Substitutions in a minibinder against Kurthia acylphosphatase

The starting design was a 71-residue minibinder set against acylphosphatase from Kurthia. No binding was measured here, and every structure and outcome is a prediction.

Target sequence: MGRLSKWRDDYIVWHANRAQLPPYFEGEHCTQKIRFSGRVQNVGFRLELATLAKRLPLTGTVYNLENGDVEAILQGPSTAIHYVIAHMHQLKRAKVKKITSYELSPIAATKFDITPS

Starting design: NKKKELKKLEKKYKKLMKKYKKAKKKAAAEAAKAGGQSEDHREYQNYDILVIELSAQMIIVAHRYRKVAAQ

A model of the two together, with the target as the first chain:
Amino acid sequence: MGRLSKWRDDYIVWHANRAQLPPYFEGEHCTQKIRFSGRVQNVGFRLELATLAKRLPLTGTVYNLENGDVEAILQGPSTAIHYVIAHMHQLKRAKVKKITSYELSPIAATKFDITPS
Amino acid sequence: NKKKELKKLEKKYKKLMKKYKKAKKKAAAEAAKAGGQSEDHREYQNYDILVIELSAQMIIVAHRYRKVAAQ
Repeated sequence: MGRLSKWRDDYIVWHANRAQLPPYFEGEHCTQKIRFSGRVQNVGFRLELATLAKRLPLTGTVYNLENGDVEAILQGPSTAIHYVIAHMHQLKRAKVKKITSYELSPIAATKFDITPS
Repeated sequence: NKKKELKKLEKKYKKLMKKYKKAKKKAAAEAAKAGGQSEDHREYQNYDILVIELSAQMIIVAHRYRKVAAQ
């Protein structure tokens, strides 16, 4: 990873860590597969999402799809999942045009990771 | 002071609540025009996102109110 990639990653992490979050999370615990469509790859989307999710009571993963979408599996309180969705929708570096979700059965994940593509 | 800050937070919460109720009504109208969503599949529209954001802000303000009130 080059020096410019490290500085870009540091900015993305800094930006995600500045988000003001609720002090507690309500709602039913669930597992959702979220698909983000638009200009969402190669803009630090996965790193922003993962950094934000690690500040929340969420487990799961995020990865790129070959069709240009980004997909995340988020498990935890539904309000925490919604905060991730709203934050990523408003991300100025990206252009999110469509967001869809599907409910999944619980997964065994104990933390939140980026899945390398 | 404490009483002045509590009044400011209460006013902010009431303003957010009005925006939230309006956004929820628009989100429901938008969903009705789209023909509904399946139980296990959902597409998020702009007013759905606004509802989520306003809900988050209300929770943050309410929490701060309780913390100031407990001082």

The binder's loop from D40 to Y44 ran along the target's K98 to E103 strand, joined by backbone hydrogen bonds. Its second helix crossed the target helix bearing H82, Y83, A86 and H89, then reached the target's Q20 to Y24 loop. Each variant was made from the best design so far, called the working design, and compared with it. Substitutions always refer to the binder.

R42E/Y44E changed two loop residues. R42 made a backbone hydrogen bond to target S101, while Y44 packed against target H82, I85 and I99 and hydrogen-bonded to H82 and the I99 backbone. The pair was predicted to disfavor binding strongly. No reliable pose emerged, perhaps because a charged glutamate suits the two isoleucines poorly.

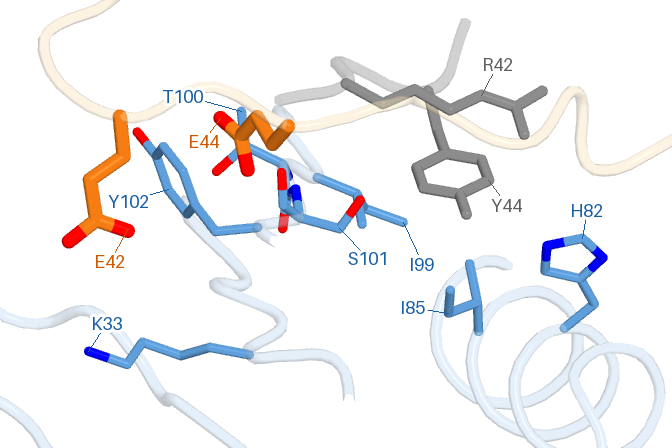
R42E/Y44E overlaid on the earlier pose near target H82, I85, I99 and S101, with old side chains gray, new ones orange and target residues blue. Each close-up shows one of several predicted models, with close polar atoms joined by dashes; the text follows the consensus of the predictions, so the two can differ.

Y44F/I49V removed the tyrosine's hydroxyl and shortened I49, which rested on target A86 and H89. In silico, affinity improved, and this became the working design. F44 kept the packing and backbone bond but lost the hydrogen bond to H82, while V49 retained both contacts. A plain aromatic ring may suit this largely nonpolar patch, although either substitution could have been responsible.

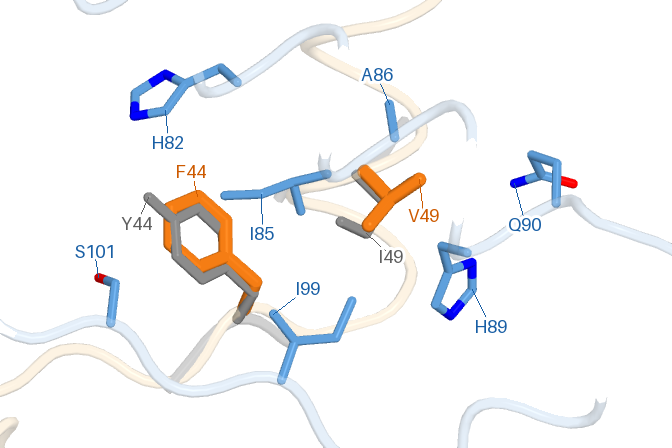
Y44F/I49V with target H82, I85, A86, H89 and I99.

R42Q/I52Y altered the residue paired with target S101 and enlarged I52, which touched target H82 and A86. Predicted engagement faded sharply. Q42 kept the backbone bond, but Y52 lost A86, and F44 traded target H82 for S101. The bulky tyrosine may have disturbed the neighboring packing.

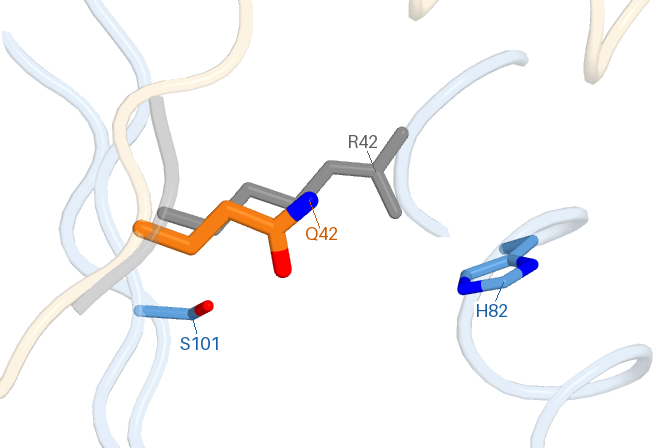
R42Q with target H82 and S101.

R42Y/H63D replaced the same arginine and a histidine lying against target P23. The computed result was a gain, and both substitutions were carried forward. Both positions kept their contacts, while binder E43 lost target T100, so the contacts offer no explanation. The binder's more negative charge might have contributed.

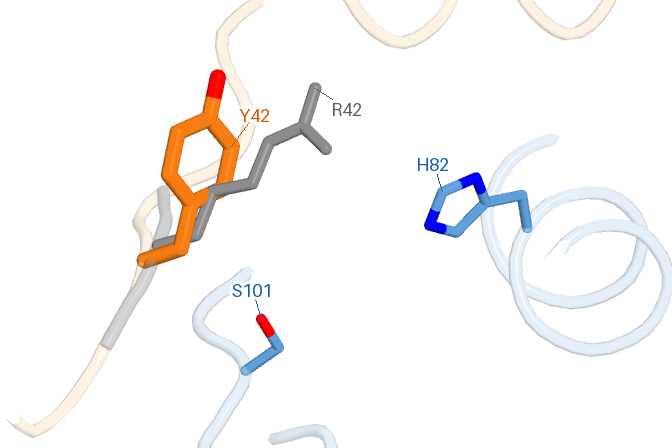
R42Y with target H82 and S101.

E43V/I60M changed E43, beside target K98, and I60, which packed against target Q20, L21 and P22. Modelled binding was severely impaired. V43 still touched K98 but had no charge to complement it, and M60 lost L21. Either could have been costly.

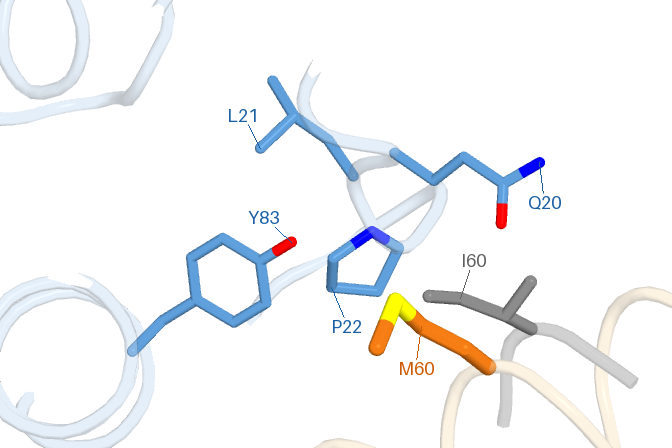
I60M with target Q20, L21 and P22.

F44Y/I60M restored the hydroxyl to the ring on target H82, I85 and I99, and again replaced the isoleucine on the target loop. It was predicted to be strongly affinity-lowering. Y44 hydrogen-bonded to H82 but stopped packing on it, M60 only grazed the loop, and binder V49 lost target A86. Two losses with methionine suggested that it fitted less well than branched isoleucine.

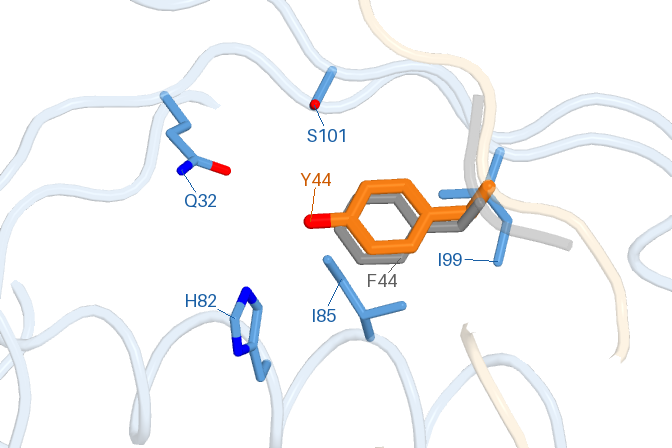
F44Y with target H82, I85 and I99.

Y42L/I59Q replaced the tyrosine paired with target S101 and the isoleucine spanning target P22, P23 and Y24. The pair disfavored binding in the model. L42 kept the backbone bond and binder E43 regained target T100, but Q59 reached only P22. A polar amide was probably a poor cover for those three rings.

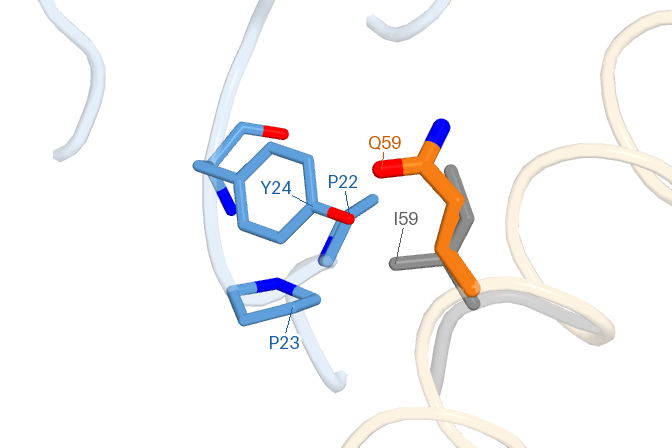
I59Q with target P22, P23 and Y24.

F44A/N46D removed the ring from target H82, I85 and I99 and changed N46, which hydrogen-bonded to target H89. Computed affinity declined steeply. The complex could not be modelled with confidence. Alanine would leave the patch largely uncovered, though the new charge at 46 may also have mattered.

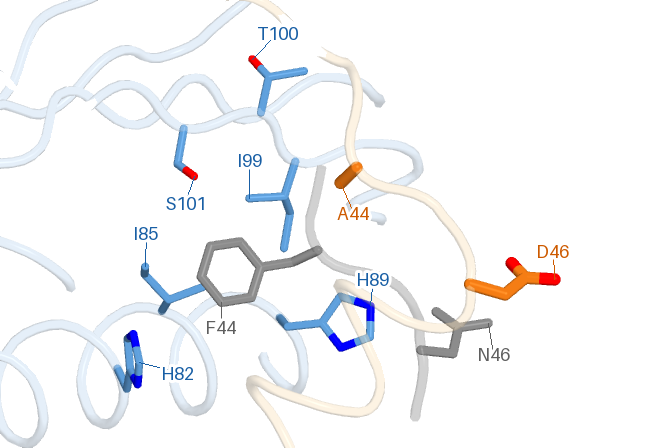
F44A/N46D with target H82, I85, H89 and I99.

I59V/D63Q shortened the isoleucine on target P22, P23 and Y24 and neutralized the aspartate on P23. Engagement likely weakened greatly. Yet both positions kept their partners, and binder D40 and E43 gained target Y102 and T100, respectively. The contacts did not account for the loss.

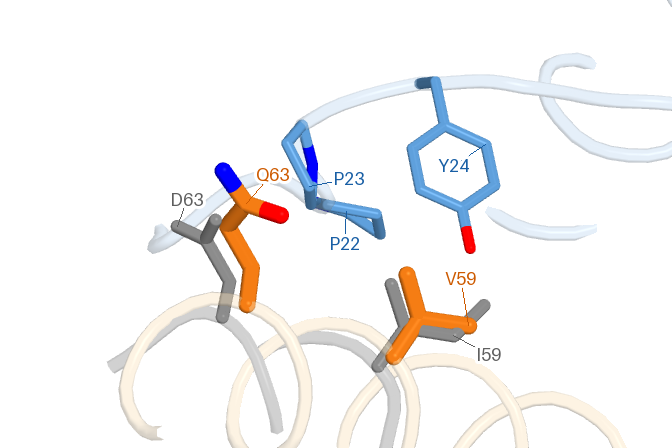
I59V/D63Q with target P22, P23 and Y24.

H41K/A56E changed H41, against target T100 and Y102, and A56, against target Y83. The prediction was a large loss, with no dependable pose. Glutamate may have been too big and polar for the space alanine occupied, or lysine a poor substitute for the histidine ring.

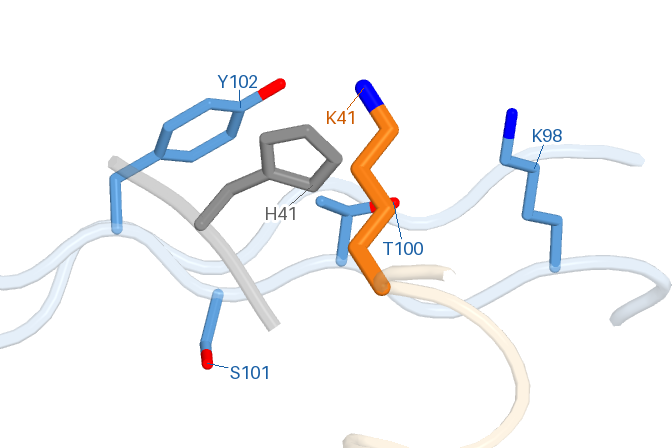
H41K overlaid on the earlier pose near target T100 and Y102.

E43L/E53F replaced two glutamates, one on target K98 and the other only brushing target A86 and Q90. Predicted binding was impaired. L43 stayed on K98 and F53 packed on Q90, but binder I59 lost target P22. The added contact apparently could not offset this shift or the missing charge near K98.

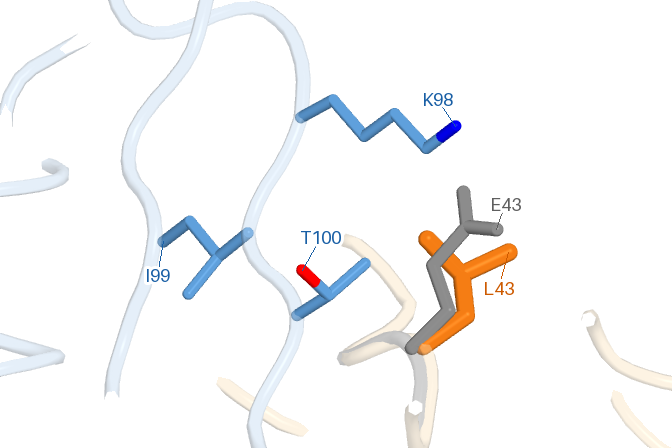
E43L with target K98, I99 and T100.

F44H/I59F put a polar ring on target H82, I85 and I99 and a bulky one in place of the isoleucine on target P22, P23 and Y24. The model rated it strongly affinity-lowering and gave no trustworthy pose. Polarity at the first site or crowding at the second could have been the cause.

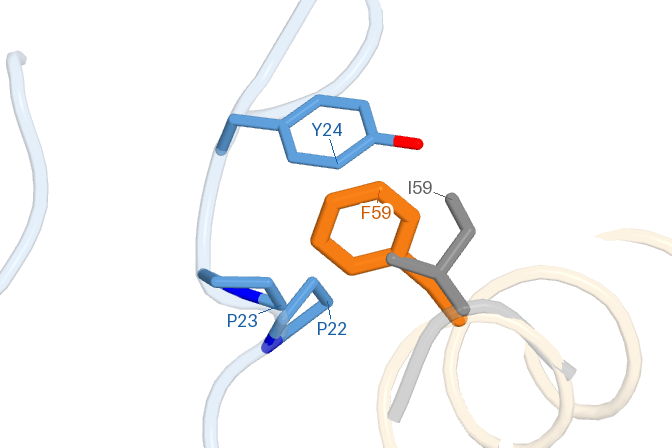
I59F overlaid on the earlier pose near target P22, P23 and Y24.

F44M/E53R exchanged that same phenylalanine and the glutamate at the edge of target A86 and Q90. The pair was expected to disfavor binding. R53 packed on Q90, while M44 held I85 and I99 but lost H82. A flexible chain probably covered the patch less fully than a ring.

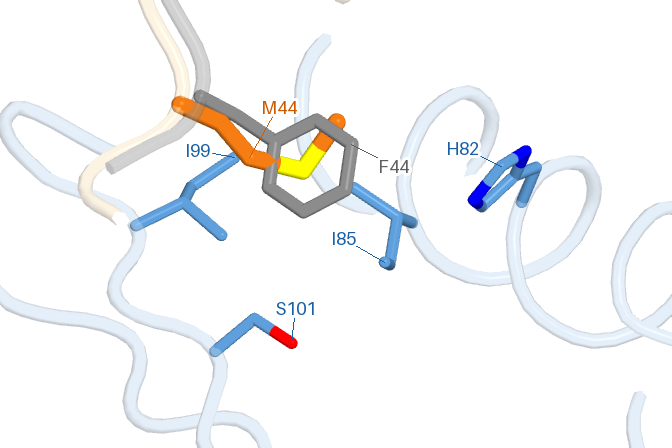
F44M with target H82, I85 and I99.

E43Q/D63N turned the acids on target K98 and P23 into amides. In silico, affinity fell far below that of the working design. Both contacts persisted, Q43 added target T100, and binder D40 added target Y102. Since the shapes hardly changed, the loss of one or both negative charges was a plausible reason.

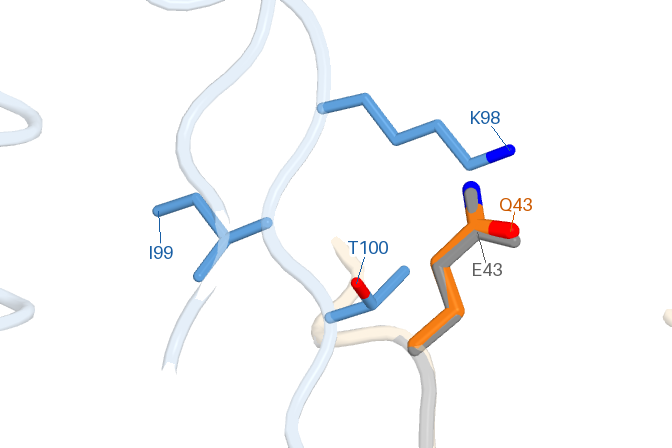
E43Q with target K98, I99 and T100.

V49I/E53L restored isoleucine against target A86 and H89 and replaced the glutamate that skimmed target A86 and Q90. Engagement likely strengthened, and this became the working design. I49 kept both partners, and L53 packed on both A86 and Q90, whereas phenylalanine and arginine had reached only Q90. Leucine may have extended the nonpolar contact, although its effect was not separated from that of I49.

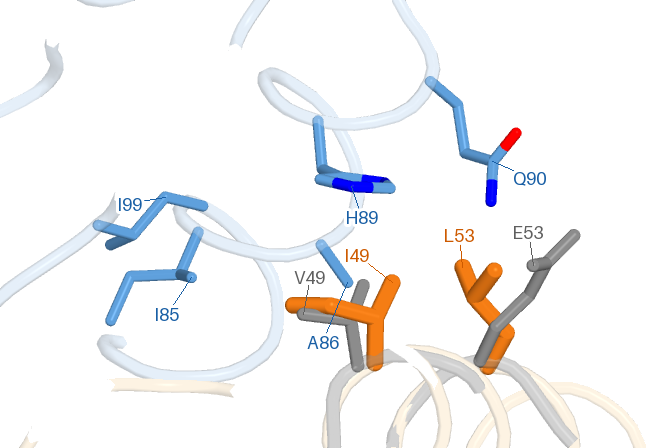
V49I/E53L with target A86, H89 and Q90.

I52S/I60Y shrank the isoleucine on target H82 and A86 and enlarged the one on target Q20, L21 and P22. The computed result was a heavy loss. S52 retained only H82 and Y60 only Q20, suggesting that one was too small and the other the wrong shape.

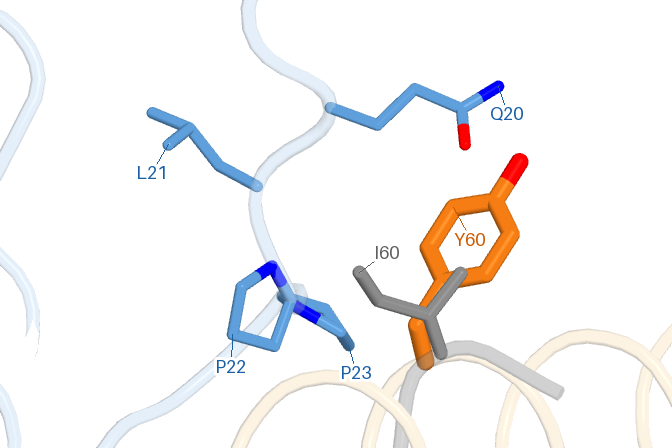
I60Y with target Q20, L21 and P22.

I52K/I60F changed the same two isoleucines, on the target's helix and loop respectively. Modelled binding was greatly impaired, and the pose was uncertain. Lysine would bring a charge close to target A86, and phenylalanine might fit the loop as poorly as tyrosine seemed to.

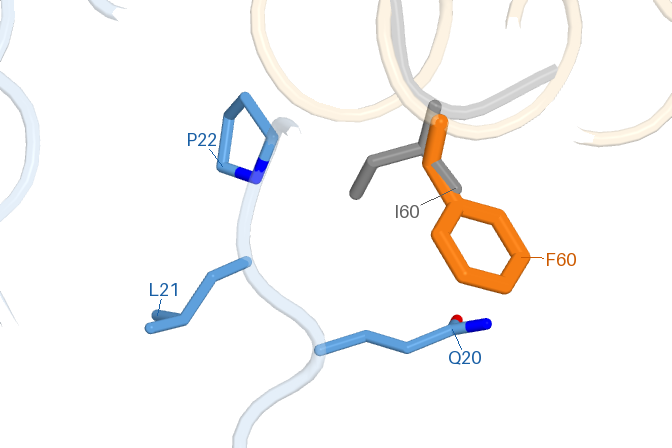
I60F overlaid on the earlier pose near target Q20, L21 and P22.

F44V/I60V reduced the residues on target H82, I85 and I99 and on target Q20, L21 and P22. It was predicted to be affinity-lowering. V44 kept only its packing and backbone bond with I99, and V60 lost L21. Valine was probably too short at both sites.

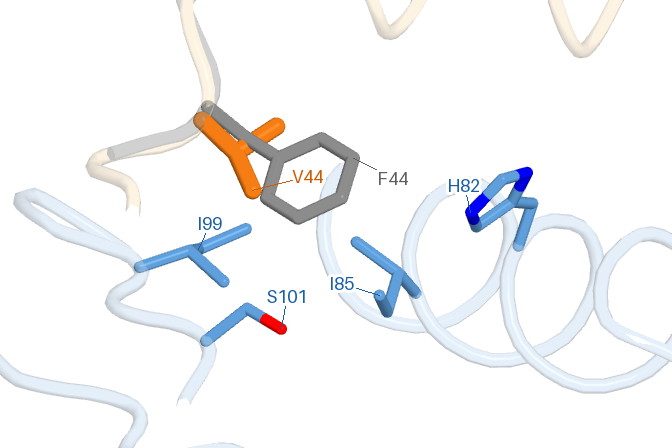
F44V with target H82, I85 and I99.

The best design overall carried R42Y/Y44F/E53L/H63D, with position 49 back at isoleucine. It had a confidently modelled interface and was predicted to bind far better than the starting design.

Final design: NKKKELKKLEKKYKKLMKKYKKAKKKAAAEAAKAGGQSEDHYEFQNYDILVILLSAQMIIVADRYRKVAAQ

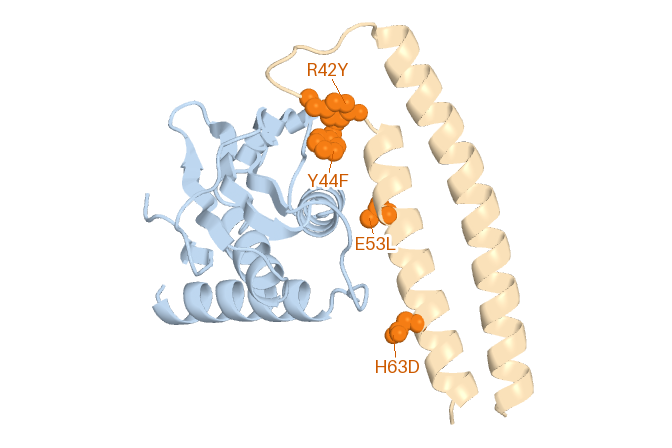
The final complex, with the target pale blue, the binder pale orange and side chains that differ from the start as orange spheres.

Because substitutions came in pairs, preferences at single positions remain inferences. The predictions favor a binder loop that hydrogen-bonds to the backbone of target I99 and S101, with Y42 in that loop and F44 covering target H82, I85 and I99. Along the binder helix, they favor aliphatic side chains: I49, I52 and L53 around target A86, small A56 against target Y83, and I59 and I60 on the target's Q20 to Y24 loop. They also favor keeping H41 against target Y102, and acids at 43, beside target K98, and at 63, beside target P23. They argue against smaller or more polar residues at 44, against replacing the isoleucines at 52, 59 and 60 with bulkier, shorter or polar side chains, and against neutralizing those two acids.